# Nanobody variants against a DeoR-family transcriptional regulator

The nanobody covers a surface where loops run alongside helices and strands, mixing hydrophobic side chains with exposed backbone and charged residues. This surface belongs to a DeoR-family transcriptional regulator from an unclassified Candidatus Arthromitus.

Target sequence: MQWYNYLFDKVVSILKISKKIINTRRGKILMEIQTSDKVFVNTLSKKLKVSPLTIRRDLQVLEDNGFIERFYGGAKFKNKNLYIKERKDYIDSIAKIASNYVEDNDIIFVNTSKITLKMLEYIHNKNVNVITNNANAILINNPNISVILTGGDLNTNKKSLTGELAVRTLNNIIATKCFLGCSGITTNGFTSIIPQEACVNECMIKRCIGNVFILAETSKIGRECNFLSGTINMINTLITDSSPSDELINIQKKGIKIIYSH

Starting nanobody sequence: QVQLVESGGALVQPGGSLRLSCAASGFEFSINNFRWYRQAPGKEREWVAGISASESYTEYEDSVKGRFTISRDDARNTVYLQMNSLKPEDTAVYYCAKWDELPGSGSGWYWGQGTQVTVSS

A model of the two together, with the target as the first chain:
Amino acid sequence: MQWYNYLFDKVVSILKISKKIINTRRGKILMEIQTSDKVFVNTLSKKLKVSPLTIRRDLQVLEDNGFIERFYGGAKFKNKNLYIKERKDYIDSIAKIASNYVEDNDIIFVNTSKITLKMLEYIHNKNVNVITNNANAILINNPNISVILTGGDLNTNKKSLTGELAVRTLNNIIATKCFLGCSGITTNGFTSIIPQEACVNECMIKRCIGNVFILAETSKIGRECNFLSGTINMINTLITDSSPSDELINIQKKGIKIIYSH
Amino acid sequence: QVQLVESGGALVQPGGSLRLSCAASGFEFSINNFRWYRQAPGKEREWVAGISASESYTEYEDSVKGRFTISRDDARNTVYLQMNSLKPEDTAVYYCAKWDELPGSGSGWYWGQGTQVTVSS
Repeated sequence: MQWYNYLFDKVVSILKISKKIINTRRGKILMEIQTSDKVFVNTLSKKLKVSPLTIRRDLQVLEDNGFIERFYGGAKFKNKNLYIKERKDYIDSIAKIASNYVEDNDIIFVNTSKITLKMLEYIHNKNVNVITNNANAILINNPNISVILTGGDLNTNKKSLTGELAVRTLNNIIATKCFLGCSGITTNGFTSIIPQEACVNECMIKRCIGNVFILAETSKIGRECNFLSGTINMINTLITDSSPSDELINIQKKGIKIIYSH
Repeated sequence: QVQLVESGGALVQPGGSLRLSCAASGFEFSINNFRWYRQAPGKEREWVAGISASESYTEYEDSVKGRFTISRDDARNTVYLQMNSLKPEDTAVYYCAKWDELPGSGSGWYWGQGTQVTVSS
């Protein structure tokens, strides 16, 4: 058997369910969680063309059997190991593509995300200055880059630096390019779940005179979180592992160049 | 009262040159960054070039690198876009832009009204 879906076979084995469930509505819900980490009742209702009540009933059955963990408006796998491997695959693909847009002697802003951090490992045969609020940049040993941390208030869970000192540092610097991860991107712009990070992201865009790249995996497309980091007209390019979709077409209509990492 | 007024758009033949101007008023010009955008008929607005305060850095979209030059004159509060080797695909309305406050303040990007550039034989 070609490893056509190692994670799905793992889900089937761990949950002790029949492979016949793959073609059922509940099987499709499990596959959606596998690809997106979290699913939402209203999104599933539209995709599967059934009422939100039907979706909630399906999610309750899946939770009662120990397969998923429900939260307000949605669900995720109870065992997070069933998802994590998919995320690692697209982190590398997006980061590798993004690194190709970094040019010799660039001064780049990089925010706190796993994709933007990974991009720094792929910068090769160049001399690049990186200004970042990502405290995990201390873990990068790459002779092609010189790193300045913004300073500021450390969020120990996110390993991000924010606040007035971070903003003050950024306001004294001009970047030639900007590479930002996000919590969600729509035709309205890109968002963060943390207001202090949204503020830093906005400052990075304002102090960048060149291309503003958003690096976003499939699960972030069409999501809108609580804090706007920038409106759609403030960004230029979106790099994603997603396939073409209606949401991406609508984003492109706003003047955004879409680069697919496949 | 931020104002950006573009001028210099014209009809030119392929291979020709044109210089656009963006006259700025209502704010401290010398500390601001500026960008040029363009919108072709039936297409979305796209970024073209950017320039930092004090002219230390410039950046260009790939299709215009080597042909277009952004510059500024702080004494005249004016941003320029020198366009050389013009092609039919450069036909667009060109906009000058600057960033201001977050949307919650009632402001975001400030745009001029645009100036029409047409490249055709």

All structures and effects on binding here are computed predictions, not measurements. Residues are numbered sequentially along each chain, without an antibody numbering scheme.

In the starting complex, the binder's Asn33, Ser52, Tyr57 and Glu59 gather around target Ile209, while binder Arg35 hydrogen-bonds to the backbone of the next target residue, Gly210. In CDR3, Trp99 rests on target Lys206 and Met234. The framework also takes part, with Trp47 against target Gly210, Asn211 and Asn236, and Lys65 in a salt bridge with target Glu103.

The candidates form a ranked series. Each is made from and compared with the parent, the highest-ranked design up to that point.

## Asn33→Asp

Asn33→Asp in CDR1 gives a poorer predicted binder. The parent's asparagine lies against target Ile209, whereas the candidate has no reliable placement on the target. Aspartate is nearly the same size, so the likely problem is the cost of burying a charge beside a hydrophobic side chain.

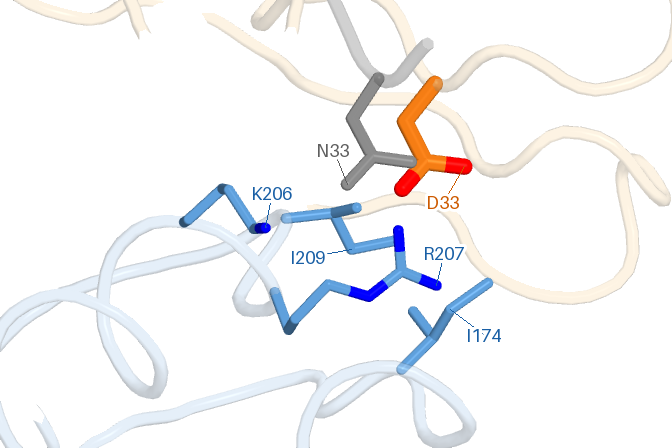
Asn33→Asp near target Ile174, Lys206 and Ile209, with the old side chain in gray, the new one in orange and target residues in blue. The close-ups each come from a single predicted structure, whose polar contacts are dashed; the text follows the consensus of the predictions, so the two can differ.

## Asn33→Thr, Gly50→Ala, Trp99→Leu and Asp100→Leu

The candidate combining Asn33→Thr, Gly50→Ala, Trp99→Leu and Asp100→Leu ranks lower. In the parent, Asn33 contacts target Ile209 and Gly50 grazes it, while Trp99 covers target Lys206 and Met234 and Asp100 just reaches Lys206. The new complex is too uncertain to assign contacts. Losing the broad tryptophan ring may matter, but the four effects cannot be separated.

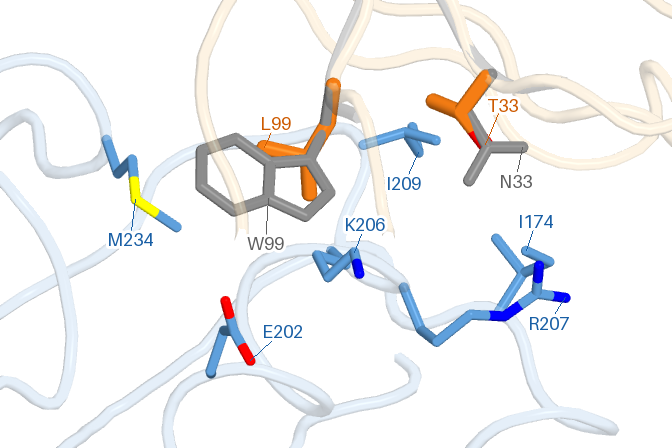
Trp99→Leu and Asn33→Thr, overlaid on the parent's pose near target Lys206, Ile209 and Met234.

## Gly50→Asn

In CDR2, Gly50→Asn is computed to be unfavorable. The glycine only brushes target Ile209, and with asparagine no dependable binding arrangement emerges. There may be too little room for a polar side chain so close to the target loop.

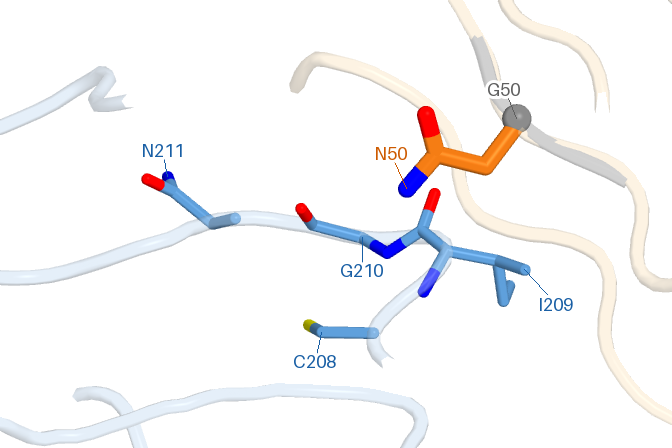
Gly50→Asn, overlaid on the parent's pose beside target Cys208, Ile209, Gly210 and Asn211.

## Ile51→Val

Ile51→Val leaves the ranking essentially unchanged, and the parent stays. Both side chains make only glancing contact with target Ile209, so the extra carbon of isoleucine appears to add little at this CDR2 position.

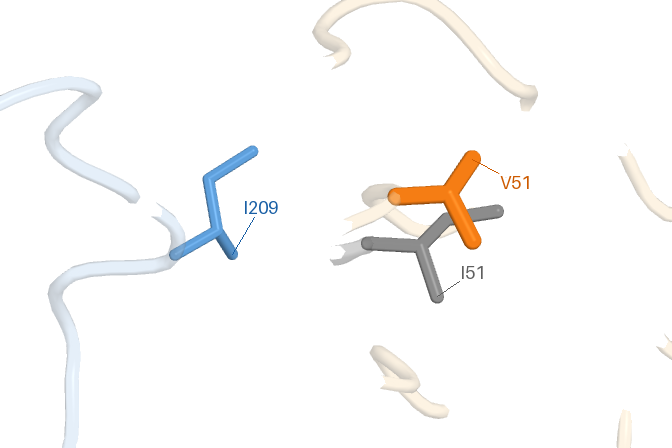
Ile51→Val beside target Ile209.

## Trp99→Gln

Trp99→Gln is predicted to weaken binding. The CDR3 tryptophan offers a flat surface to target Lys206 and Met234, both of which have long nonpolar segments. The glutamine candidate cannot be placed with confidence, plausibly because a smaller, polar side chain cannot supply that packing.

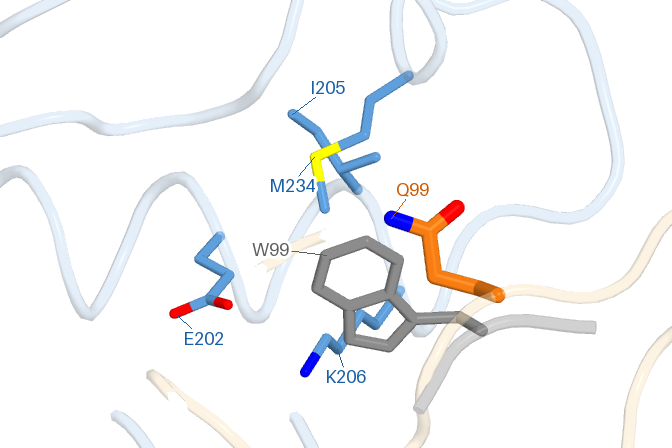
Trp99→Gln with target Glu202, Ile205, Lys206 and Met234.

## Leu102→Tyr

With Leu102→Tyr, the nanobody underperforms in silico. The CDR3 leucine has no persistent partner on the target, and the candidate's position is uncertain, so the contacts do not explain the loss.

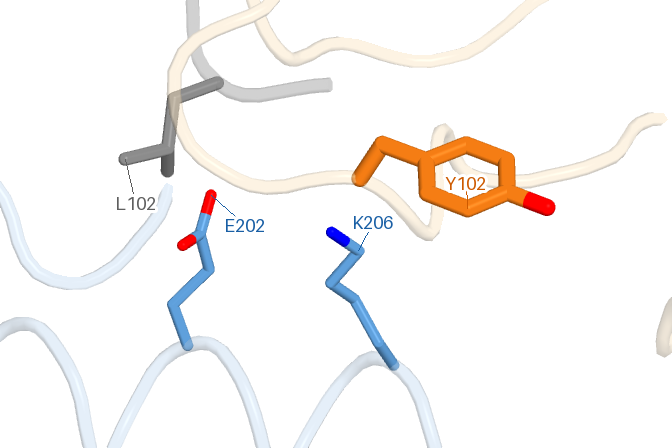
Leu102→Tyr, overlaid on the parent's pose near target Glu202 and Lys206.

## Ser107→Pro

Ser107→Pro produces a better predicted binder, which becomes the parent. The serine makes no lasting contact with the target, whereas proline sits against Glu202 on a target helix. Proline also restricts its own backbone, so the gain could come from a steadier CDR3 as well as from the added packing.

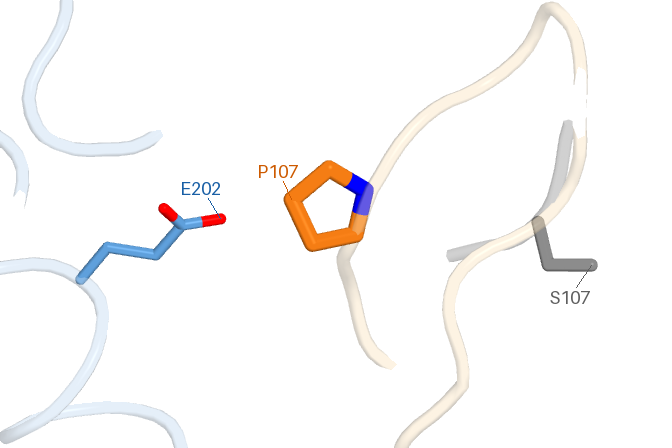
Ser107→Pro beside target Glu202, with the earlier binder overlaid on the candidate's pose.

## Arg35→Ile

Arg35→Ile ranks far lower than the parent, which now carries Pro107. There, the CDR1 arginine hydrogen-bonds to the backbone of target Cys208 and Gly210. Isoleucine is shorter and its side chain cannot donate hydrogen bonds, which may be why this candidate finds no well-defined position.

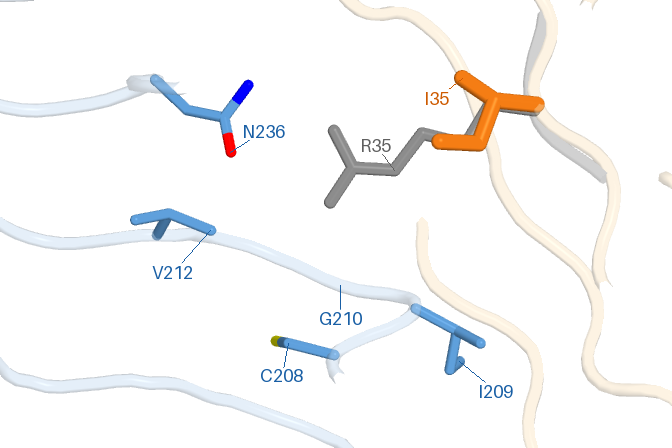
Arg35→Ile, overlaid on the parent's pose near target Cys208, Ile209 and Gly210.

## Asn33→Ser

Asn33→Ser is computed to be strongly unfavorable. Asparagine leans on target Ile209, while the serine candidate's contacts cannot be established. Serine is neutral but shorter, so together with the aspartate result this suggests that both reach and charge matter here.

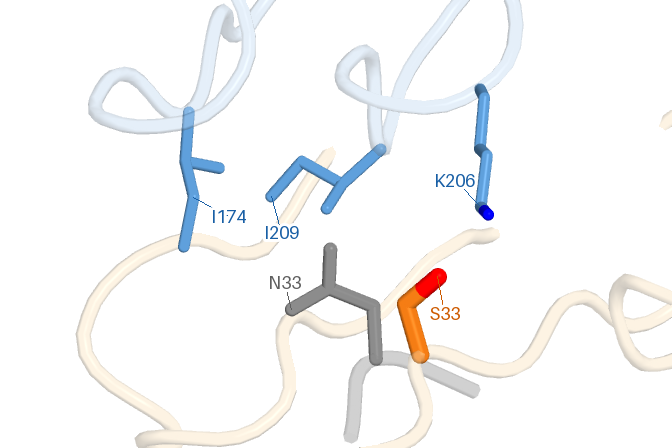
Asn33→Ser with target Ile174, Lys206 and Ile209.

## Tyr57→Leu

Tyr57→Leu is predicted to strengthen binding and is carried forward with Pro107. The CDR2 tyrosine contacts target Ile107, Ile174, Thr176 and Ile209, and leucine keeps all of these except Ile209. A compact aliphatic side chain may fit this isoleucine-rich patch better than a ring with a polar hydroxyl, even though it covers less of it.

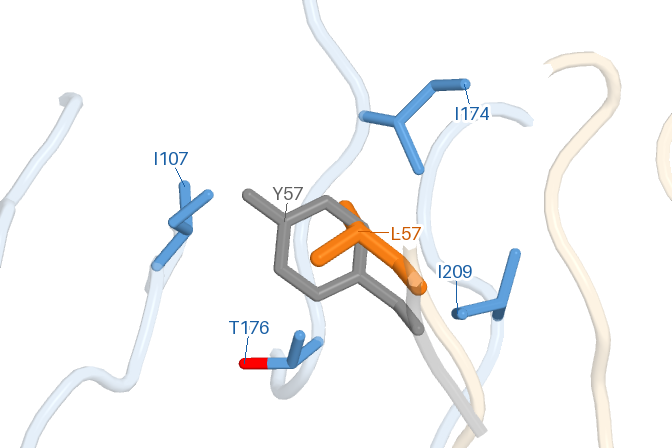
Tyr57→Leu with target Ile107, Ile174, Thr176 and Ile209.

## Arg35→Glu

Arg35→Glu makes a much poorer predicted binder. The parent's hydrogen bonds to the backbone of target Cys208 and Gly210 give way to a complex with no trustworthy geometry. Backbone carbonyls need a donor, and glutamate offers them negatively charged acceptors. As with isoleucine, the missing donor is a likely cause.

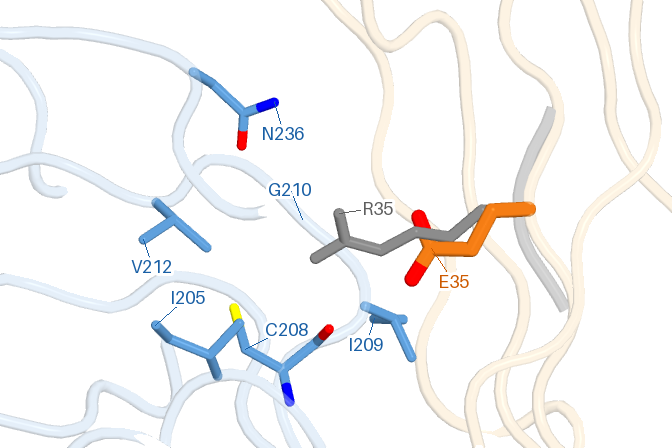
Arg35→Glu, overlaid on the parent's pose near target Cys208, Gly210 and Val212.

## Ser52→Tyr

The Ser52→Tyr candidate underperforms by a wide margin in silico. The small CDR2 serine fits against target Ile174 and Ile209, but with tyrosine the binding arrangement is unresolved. Although those neighbors are hydrophobic, the space beside them is probably too tight for a ring.

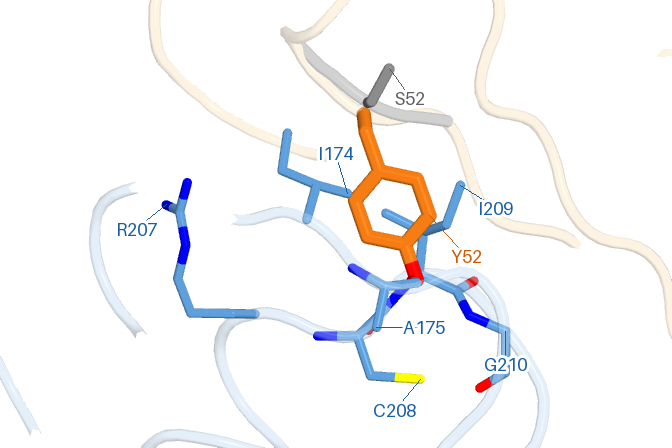
Ser52→Tyr, overlaid on the parent's pose near target Ile174, Ala175 and Ile209.

## Glu59→Ser

Glu59→Ser is predicted to weaken binding greatly. In CDR2, the glutamate forms a salt bridge with target Lys177 and lies along Thr176, Ile209 and Gly210, though it also comes close to the target's acidic Glu103 and Asp106. The serine candidate has no reliable placement. The salt bridge and packing seem to be worth more than any relief from repulsion.

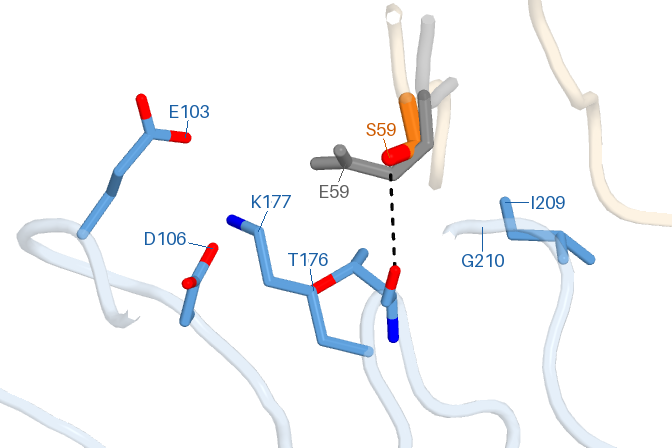
Glu59→Ser with target Glu103, Asp106, Thr176, Lys177 and Ile209.

## Asn33→His, Arg35→Lys, Ile51→Val and Ser105→Gly

Together, Asn33→His, Arg35→Lys, Ile51→Val and Ser105→Gly outperform the parent in silico, and all four mutations are kept. His33 retains the contact with target Ile209, adds Ile174 and hydrogen-bonds to the Lys206 backbone. Lys35 preserves arginine's bonds to the backbone of target Cys208 and Gly210 and also lies against Ile209. Position 51 still only skims Ile209, and position 105 has no consistent target contact before or after.

Elsewhere, binder Trp109 gains packing and a backbone hydrogen bond with target Asn233, and binder Glu44 reaches target Lys257. Binder Glu101 no longer sits near the like charge of target Glu202, while binder Ser52 loses target Ile174. Several of these shifts could help, and this comparison credits no single mutation.

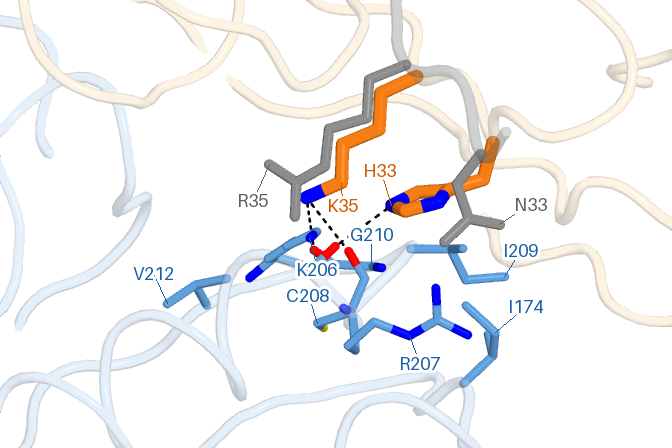
Arg35→Lys and Asn33→His with target Ile174, Lys206, Cys208, Ile209 and Gly210.

## Gly50→Arg, Glu59→Tyr, Trp99→Leu and Gly108→Arg

Together, Gly50→Arg, Glu59→Tyr, Trp99→Leu and Gly108→Arg are computed to be highly unfavorable. The candidate's pose is uncertain, so any explanation rests on the parent. There, Glu59 pairs with target Lys177, and Trp99 spans target Glu202, Ile205, Lys206 and Met234. Gly50 lightly touches target Ile209, as Gly108 does target Asn233 and Met234. Crowding by the arginines, a lost salt bridge and reduced packing could all contribute.

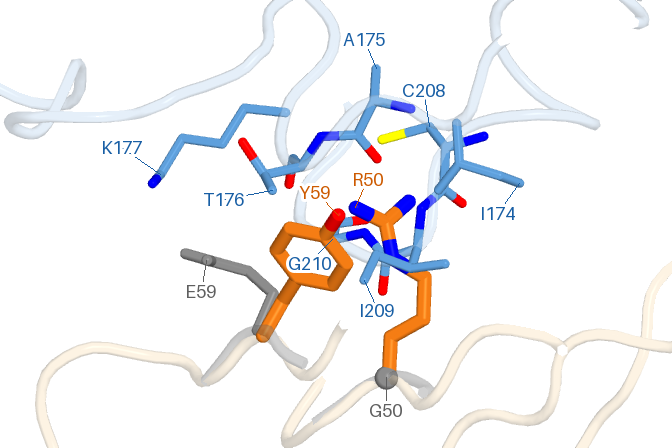
Glu59→Tyr and Gly50→Arg, overlaid on the parent's pose near target Thr176, Lys177 and Ile209.

## Trp109→Tyr

Trp109→Tyr ranks far below the parent. The CDR3 tryptophan rests on target Asn233 and Met234 and makes a backbone hydrogen bond with Asn233, whereas tyrosine merely grazes target Ile205. Binder Lys35 also loses its bond to target Gly210, and binder Glu44 trades target Gly255 and Lys257 for Lys254, although binder Leu57 picks up target Thr176. These scattered changes suggest that the larger ring helps set how the whole nanobody sits.

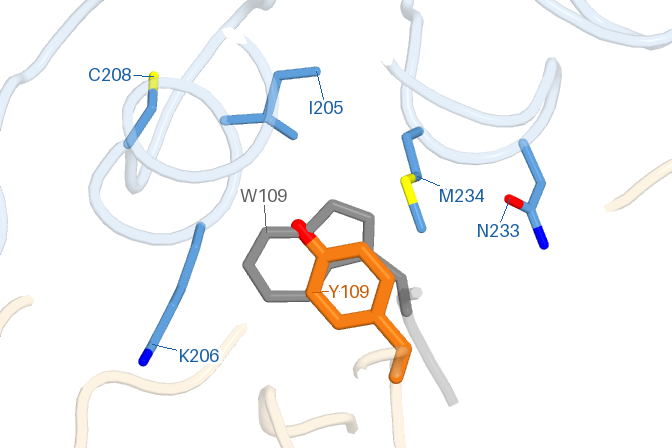
Trp109→Tyr with target Ile205, Asn233 and Met234.

## His33→Asn

The reversion His33→Asn ranks about level with the parent, which keeps histidine. Asparagine holds on to target Ile209 but lacks the Ile174 contact and the bond to the Lys206 backbone. Binder Ser52 and Leu57 gain target Ile174 and Thr176 respectively, perhaps in compensation, while binder Glu44 loses target Lys257 and binder Trp109 loses target Met234. Despite its extra contacts, histidine seems unnecessary for the gain made by the four mutations that introduced it.

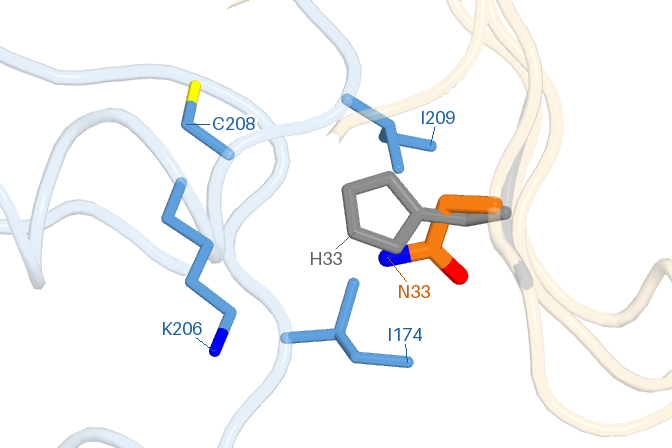
His33→Asn with target Ile174, Lys206, Cys208 and Ile209.

## The resulting design

The best design of the series carries Asn33→His, Arg35→Lys, Ile51→Val, Tyr57→Leu, Ser105→Gly and Ser107→Pro. It ranks far higher than the start, and its interface is predicted with confidence.

Final sequence: QVQLVESGGALVQPGGSLRLSCAASGFEFSINHFKWYRQAPGKEREWVAGVSASESLTEYEDSVKGRFTISRDDARNTVYLQMNSLKPEDTAVYYCAKWDELPGGGPGWYWGQGTQVTVSS

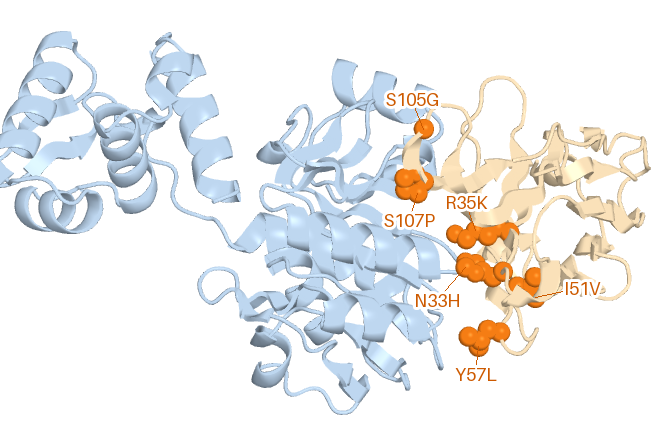
The whole final complex, with the target in pale blue, the binder in pale orange and side chains that differ from the start as orange spheres.

## What this target wants from a binder

The predictions favor a binder that surrounds the target loop from Cys208 to Gly210. Binder position 35 needs a long, positive hydrogen-bond donor, lysine or arginine, for that loop's backbone. Position 33 suits histidine or asparagine against target Ile209, and position 59 suits glutamate facing target Lys177. Framework Trp47 on the same loop and Lys65 opposite target Glu103 add contacts, though neither is varied here.

On either side, the predictions favor nonpolar packing: leucine at binder position 57 on target Ile107 and Ile174, and tryptophans at 99 and 109 on the target's helical surface around Lys206, Asn233 and Met234. Proline is preferred to serine at binder position 107, where it meets target Met234 in the final complex.

The binder changes computed to be unfavorable, and so best avoided, are aspartate or serine at 33, loss of the donor at 35, serine at 59, and smaller replacements for Trp99 or Trp109, even aromatic tyrosine at 109. Added bulk at Gly50 or Ser52 also ranks lower, as does tyrosine at 102.